User: How can a binder cover exposed hydrophobic side chains on a set of strands while accommodating the charged and polar groups around them? That is the problem at this site on a DUF2513 domain-containing protein from Pseudomonas.

The target is: MTTSNIKRFDELTGQILGVLYESFPVPRVLLLKDLISDGISFDERVGFDVPNENGEFLFACIDWLTESGYLRFQSKIQATGYSECVLTAKGLEVLKATPDSLSTESSLGEQLIDASKTGAKSLIGDLAGQALSIGVKFATNHLGLPG

The starting 94-residue minibinder is: NGFKTSEDLLFDAIMEGARRAIANLRRLIEDHRRKREEGASEEDEAEFRKRLSIWATFIVNLLDEALDEFGLSDEQLAELEDLYIQVADLVRSA

In silico complex, binder last:
């Protein structure tokens, strides 16, 4: 069964942003093995567990979030993870928002943490999608473009 | 456990991977020992030696990366040295 790339991206994004919101402002490691369980496969050519398509997709998600201004890191260690990850000002501001559509007093970041504890992947993805939508509005408002 | 730095956690993840690769190397060697007992061909022996060399080299390269990329404690250096020795011993005894 194939899940769409956007759904996969949203779920991973919510997981990543939730973890970093919980640790903010203390930088922390993001490890491949902690974020997905099926990201490595044995490669008998080299005798080693190496990132597979799922692992490379996770790296692409983290790289995109970094390039889009939601988080920063110090070093990327090939096949393993990212050191000293922390939310940027944009990432924090987006996650501190309390969207009217959720009918709660909790921020998106707080809701991501709670959803992660219950393993509610669909909710995690929805919350991440809302967070990214807010981030786009920051960019368009800053440039004077219509939302 | 709860006092590890970001670099320490990355180092530990690399070492976990290296230990799994060493376990794979041990299995390769043991499987070939059983094949020798059953009458391994010259082609079987050549293929084993080629794979042994490739797998051991990748482990050493990973250990070299860990040595080069991190500011390691004496304890971490001892862990790393132990794995270098294990690989060398496996290759020598194979």
């Amino acid at each position: 069964m194939t899940t769409s790339n956007i759904k996969r991206f949203d779920e991973l994004t919510g997981q990543i942003l939730g973890v970093l919101y919980e640790s903010f402002p203390v930088p922390r490691v993001l490890l491949l093995k902690d974020l997905i369980s099926d990201g490595i496969s044995f490669d008998e050519r080299v005798g080693f567990d190496v990132p597979n398509e799922n692992g490379e997709f996770l790296f692409a998600c983290i790289d995109w979030l970094t390039e889009s201004g939601y988080l920063r890191f110090q070093s990327k260690i090939q096949a393993t993870g990212y050191s000293e990850c922390v939310l940027t000002a944009k990432g924090l501001e987006v996650l501190k928002a309390t969207p009217d559509s959720l009918s709660t007093e909790s921020s998106l970041g707080e809701q991501l943490i709670d959803a992660s504890k219950t393993g509610a992947k669909s909710l995690i993805g929805d919350l991440a999608g809302q967070a990214l939508s807010i981030g786009v509005k920051f960019a368009t408002n800053h440039l004077g473009l219509p939302g | 456990n709860g006092f590890k730095t970001s670099e320490d956690l990355l180092f530990d993840a690399i070492m976990e991977g290296a230990r799994r690769a060493i376990a794979n190397l041990r299995r390769l060697i043991e499987d070939h020992r059983r094949k020798r007992e059953e009458g391994a061909s010259e082609e079987d022996e050549a293929e084993f030696r080629k794979r042994l060399s490739i797998w051991a080299t990748f482990i050493v390269n990973l250990l070299d990366e860990a040595l080069d990329e991190f500011g390691l404690s004496d304890e971490q250096l001892a862990e790393l040295e132990d794995l270098y020795i294990q690989v060398a011993d496996l290759v020598r005894s194979a």

Advisor: It begins by laying two helices across the site. On helix 1, binder L10 nestles among target V29, L31, I77 and T80, while binder R20 pairs with target D49. On helix 2, binder W55, F58 and L62 cover the target patch around F42, V46 and F48. All structures and binding changes here are computed, not measured. Each step makes replacements in the best binder so far, the baseline.

User: Where does E16L/I54M stand relative to the baseline?

Advisor: Far behind in predicted binding. Binder E16 on helix 1 only grazes target K33, and I54 on helix 2 grazes target R45 and V46. The variant has no reliable pose, and such light contacts don't explain the loss.

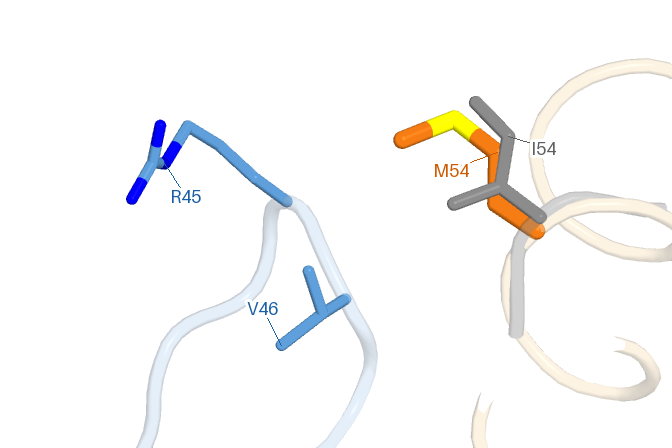
I54M is overlaid on the earlier pose near target R45 and V46, with the old side chain gray, the new one orange and target residues blue. Only one of the repeated predictions is pictured each time, with dashes for its possible hydrogen bonds; the description keeps to bonds found in a majority of the models.

User: How does binding shift, if at all, with E16I/W55A?

Advisor: It is predicted to shift sharply downward. Binder W55 lies against target F42, E44, V46 and G47 and hydrogen-bonds to the E44 backbone. Alanine probably cannot cover that surface, but the new pose is uncertain and E16I may contribute.

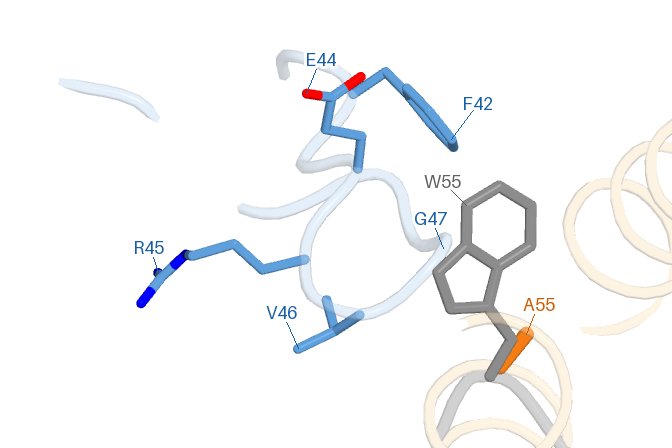
W55A is overlaid on the earlier pose beside target F42, E44 and V46.

User: What's the likely effect of S6K?

Advisor: Likely a large loss in binding. Binder S6, early in helix 1, sits against target E84 and hydrogen-bonds to its backbone. No dependable pose emerges for lysine, whose long chain may not fit where a short hydroxyl does.

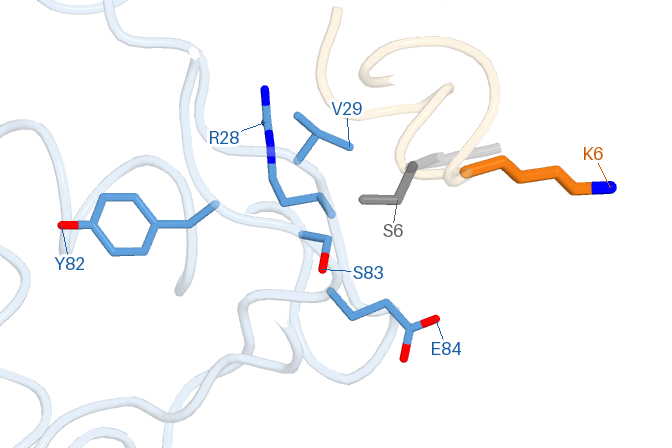
S6K is shown with target R28, V29 and E84.

User: Where does G17W/L62M stand?

Advisor: Behind the baseline, by prediction. Binder G17 on helix 1 just brushes target F48, while binder L62 rests against it. Tryptophan adds much bulk and methionine adds flexibility, but without a trustworthy pose neither can be singled out.

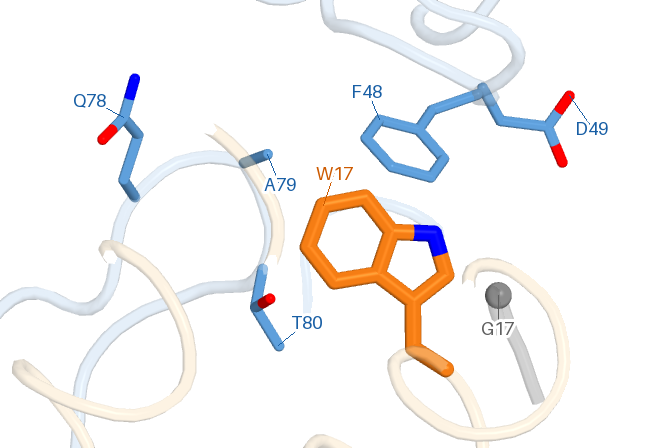
G17W is shown near target F48, D49 and A79.

User: How does binding shift with L62F?

Advisor: It shifts upward in the prediction, so L62F joins the baseline. Like leucine, the phenylalanine meets target F48, and its broad ring plausibly fits that aromatic neighbor better. Elsewhere, binder E7 gains a hydrogen bond to target S83 and binder E69 reaches target I77, though binder L10 leaves target L31.

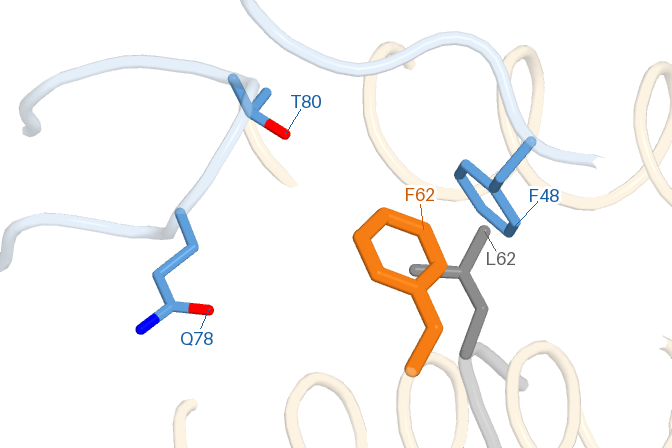
L62F is shown with target F48, Q78 and T80.

User: What's the likely effect of R20Y/F62W?

Advisor: Likely a large loss in binding. Tyrosine lacks the charge behind binder R20's salt bridge to target D49, and tryptophan may be too large for the space beside target F48. Both are inferences, since the variant cannot be placed with confidence.

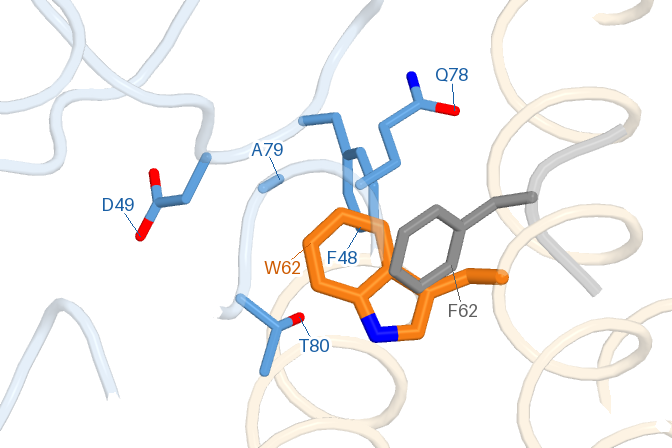
F62W is shown with target F48, D49 and Q78.

User: Where does A13L/W55K stand against the baseline?

Advisor: Behind it in predicted binding. On helix 1, binder A13 touches target L31, and leucine extends to K33 and T80 too. Lysine at binder 55 hydrogen-bonds to the target backbone at E44 and R45 and still meets V46, but gives up tryptophan's packing against F42, E44 and G47. Binder E7 also loses its bond to target S83. Either replacement could be responsible.

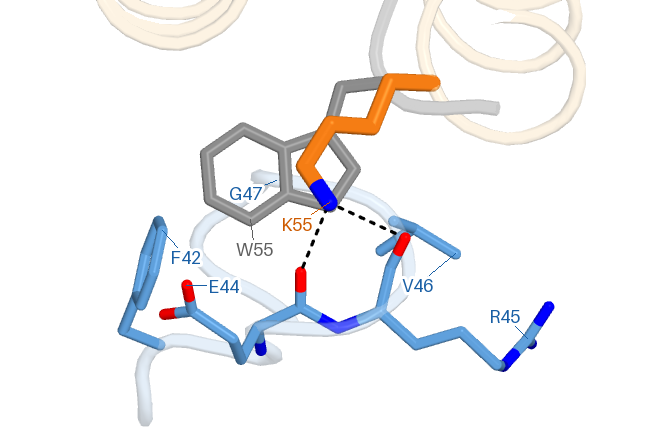
W55K is shown with target F42, E44, R45 and V46.

User: Does binding shift with A21Q?

Advisor: It is predicted to shift downward. Binder A21 on helix 1 sits against target F48. Glutamine keeps that contact and adds a hydrogen bond to target D49, while binder I54 and E65 gain packing. These gains don't explain the loss, though stripping water from a polar amide may cost more than the bond repays.

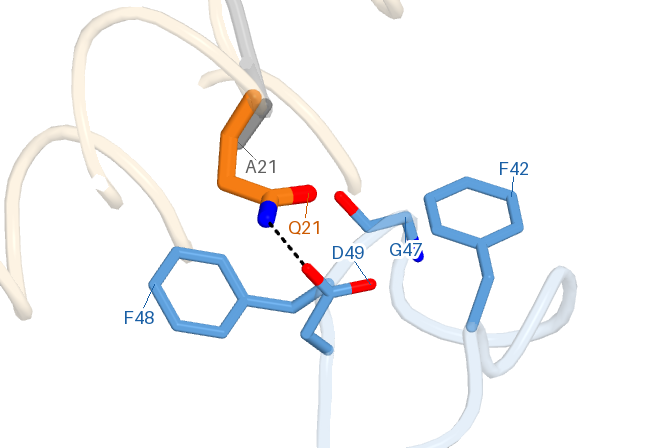
A21Q is shown beside target F48 and D49.

User: What's the likely effect of E7Q/F70L?

Advisor: Likely a gain in binding, and both are carried forward. Binder E7 on helix 1 hydrogen-bonds to target S83 but brings negative charge close to target E84. Glutamine sheds both the charge and the bond. In a binder loop, L70 settles against target I77, which phenylalanine hardly reaches. Binder F58 also gains target V50, and binder E65 engages target I77 and the Q78 backbone. Charge relief and closer packing are both plausible causes.

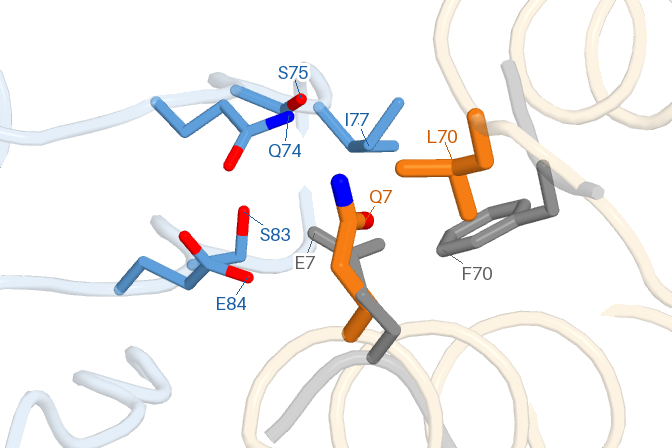
E7Q and F70L are shown with target I77, S83 and E84.

User: Where does A21G/F58Y stand?

Advisor: About level in predicted binding, so the baseline stays. Glycine loosens binder position 21's contact with target F48, while tyrosine at 58 covers target V46, F48 and V50 just as phenylalanine does. The pair seems tolerated.

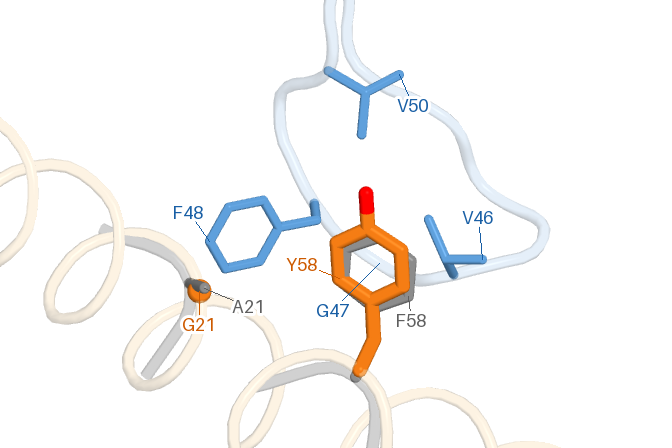
F58Y and A21G are shown with target V46, F48 and V50.

User: How does binding shift with Q7A/G17L?

Advisor: It hardly shifts in the prediction, and neither replacement is kept. Alanine drops binder Q7's faint contacts, while leucine at 17 reaches target F48 and A79, which glycine cannot cover. Losses elsewhere, including binder N24's hydrogen bond to the target G47 backbone, may offset the added packing.

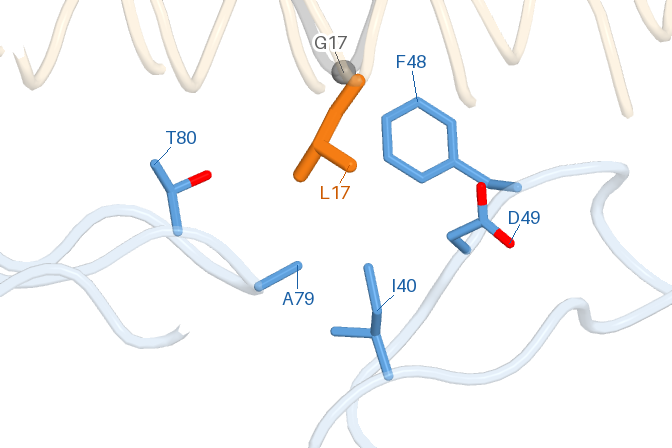
G17L is shown near target F48 and A79.

User: What's the likely effect of A13L alone?

Advisor: Likely a large loss in binding. Leucine again reaches beyond target L31 to K33 and T80. Binder L10 gains target V29, but binder S6, L9 and I14 lose their packing against target R28, V29 and T80, respectively. The larger side chain may prop helix 1 out of its seat.

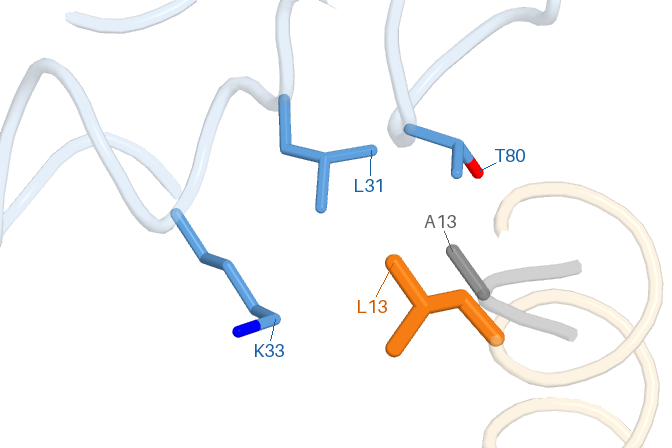
A13L is shown with target L31, K33 and T80.

User: Where does R20S/F58Y stand?

Advisor: Roughly level by prediction, leaving the baseline unchanged. Serine gives up binder R20's salt bridge and scarcely reaches target D49, while tyrosine keeps phenylalanine's packing partners. The salt bridge appears dispensable, unless tyrosine compensates for it.

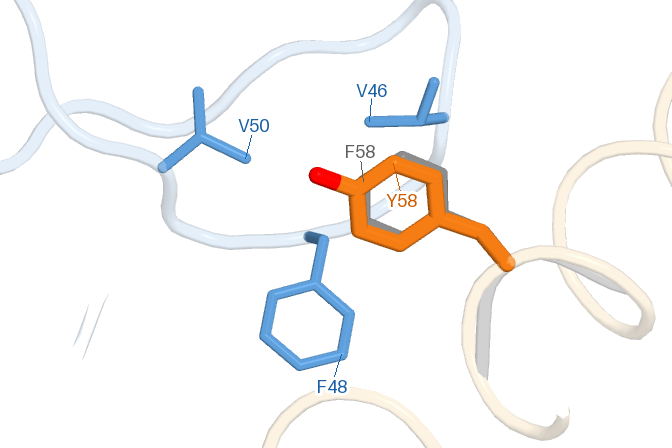
F58Y is shown with target V46, F48 and V50.

User: How does binding shift with L9F/E65Y?

Advisor: Steeply downward, according to the prediction. Binder L9 on helix 1 rests on target V29. Binder E65 on helix 2 lies along target I77 and Q78 and hydrogen-bonds to the Q78 backbone. A ring could crowd either spot, but there is no reliable pose to show which.

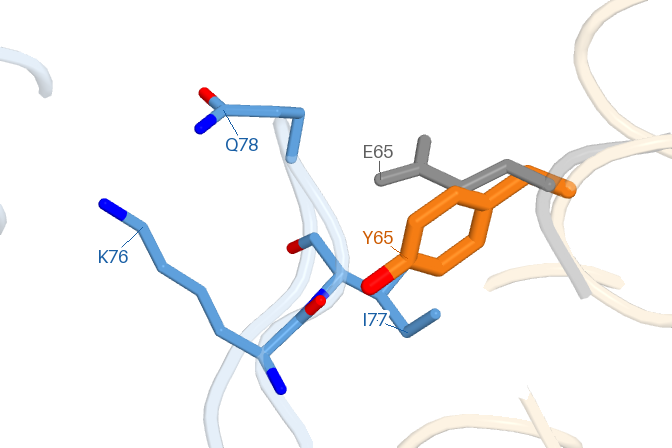
E65Y is overlaid on the earlier pose near target K76, I77 and Q78.

User: What's the likely effect of Q7E/A21G?

Advisor: Likely no real change in binding, so the baseline holds. Glutamate, like glutamine, only skims target Q74, S75 and S83, and glycine again eases off target F48. Restoring the charge costs little here, which hints that F70L matters more in the E7Q/F70L gain, though A21G clouds the comparison.

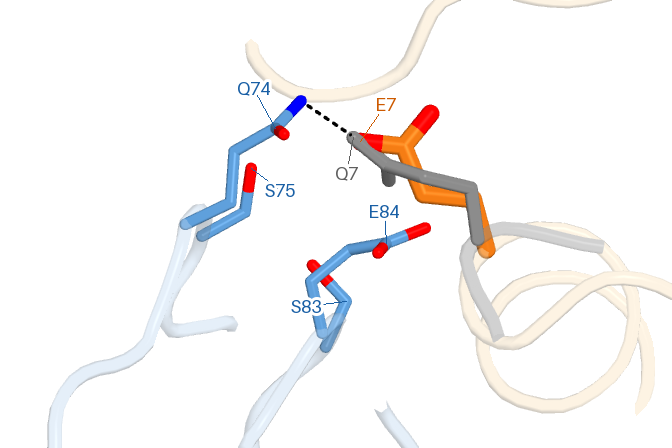
Q7E is shown with target Q74, S75, S83 and E84.

User: Where does F62I/L70W stand?

Advisor: Far behind the baseline in predicted binding. Isoleucine at binder 62 still meets target F48, but tryptophan at 70 loses leucine's hold on target I77 and finds no steady partner. Binder S6 and N24 lose contacts too. The missing ring at 62, the bulk at 70, or both may unsettle the fit.

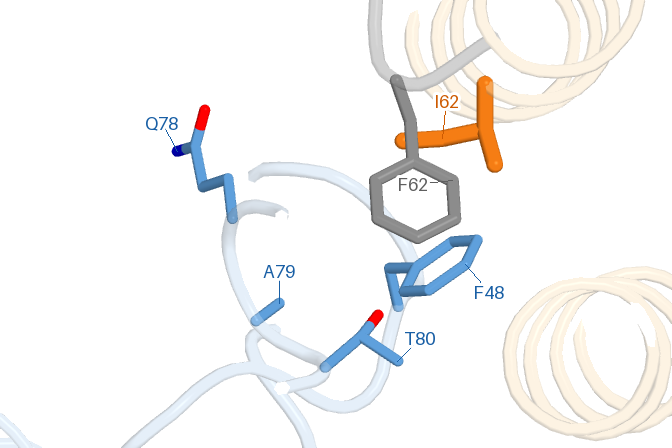
F62I is shown with target F48, Q78 and T80.

User: How does binding shift with I14A/F58Y?

Advisor: It is predicted to shift upward, and this pair enters the baseline. Alanine on helix 1 largely gives up binder I14's packing against target I77 and T80. Binder Y58 keeps the ring's contacts and adds a hydrogen bond to target Q78. Binder Q7 now bonds to target S75 and binder L10 gains target S75 and Y82, although binder R51 loses its salt bridge to target E44. Since F58Y comes out level in its other pairings, the smaller residue at 14 may let the helices settle, but no step tests I14A alone.

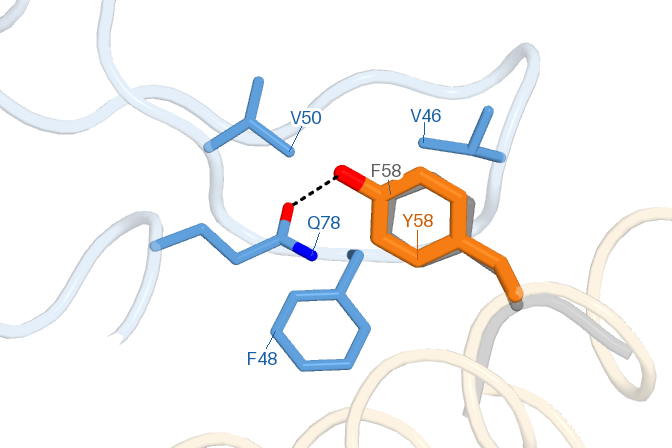
F58Y is shown with target V46, F48, V50 and Q78.

User: What's the likely effect of Q7E/E65V?

Advisor: Likely no real change in binding, and neither is kept. Glutamate at binder 7 preserves glutamine's hydrogen bonds to target S75 and S83. Valine loses binder E65's bonds to target Q78 and only brushes I77. Binder Y58's bond to target Q78 and binder L70's contact with target I77 also go, while binder R51 regains its salt bridge, perhaps compensating.

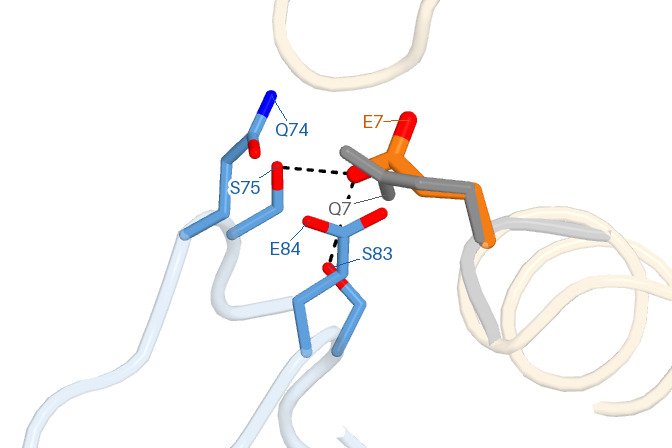
Q7E is shown beside target S75, S83 and E84.

User: Which design is best overall?

Advisor: The one carrying E7Q/I14A/F58Y/L62F/F70L. Its predicted binding is far better than the starting design's, and its interface is modelled with confidence.

Its sequence is: NGFKTSQDLLFDAAMEGARRAIANLRRLIEDHRRKREEGASEEDEAEFRKRLSIWATYIVNFLDEALDELGLSDEQLAELEDLYIQVADLVRSA

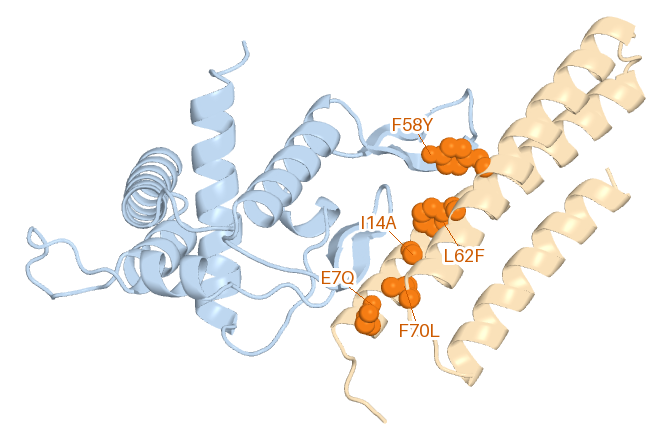
The whole final complex shows the target in pale blue and the binder in pale orange, with side chains that differ from the start as orange spheres.

User: What does this target want from a binder?

Advisor: The predictions favor aromatic cover over target F42, V46, F48 and V50, supplied by binder W55, Y58 and F62. Phenylalanine at 62 has the clearest support, as it improves on leucine by itself. Around target I77, the favored design places leucines at binder 10 and 70.

Along binder helix 1, the predictions favor small side chains where the approach is close: serine at 6 to bond with the target backbone, alanine at 13, alanine or glycine at 21, and alanine at 14 in company with Y58. Several polar positions look more forgiving, since variants that change binder Q7, R20 or E65 can come out level.

They disfavor S6K, A13L and A21Q, each on its own. Tryptophan at binder 17, 62 or 70, removal of W55, hydrophobic replacements of E16 (which ends up paired with target K33) and L9F/E65Y also fare poorly, though only as parts of paired replacements. Above all, the predictions argue against adding bulk just to add contacts, because a side chain can touch more of this target and still lower the expected binding.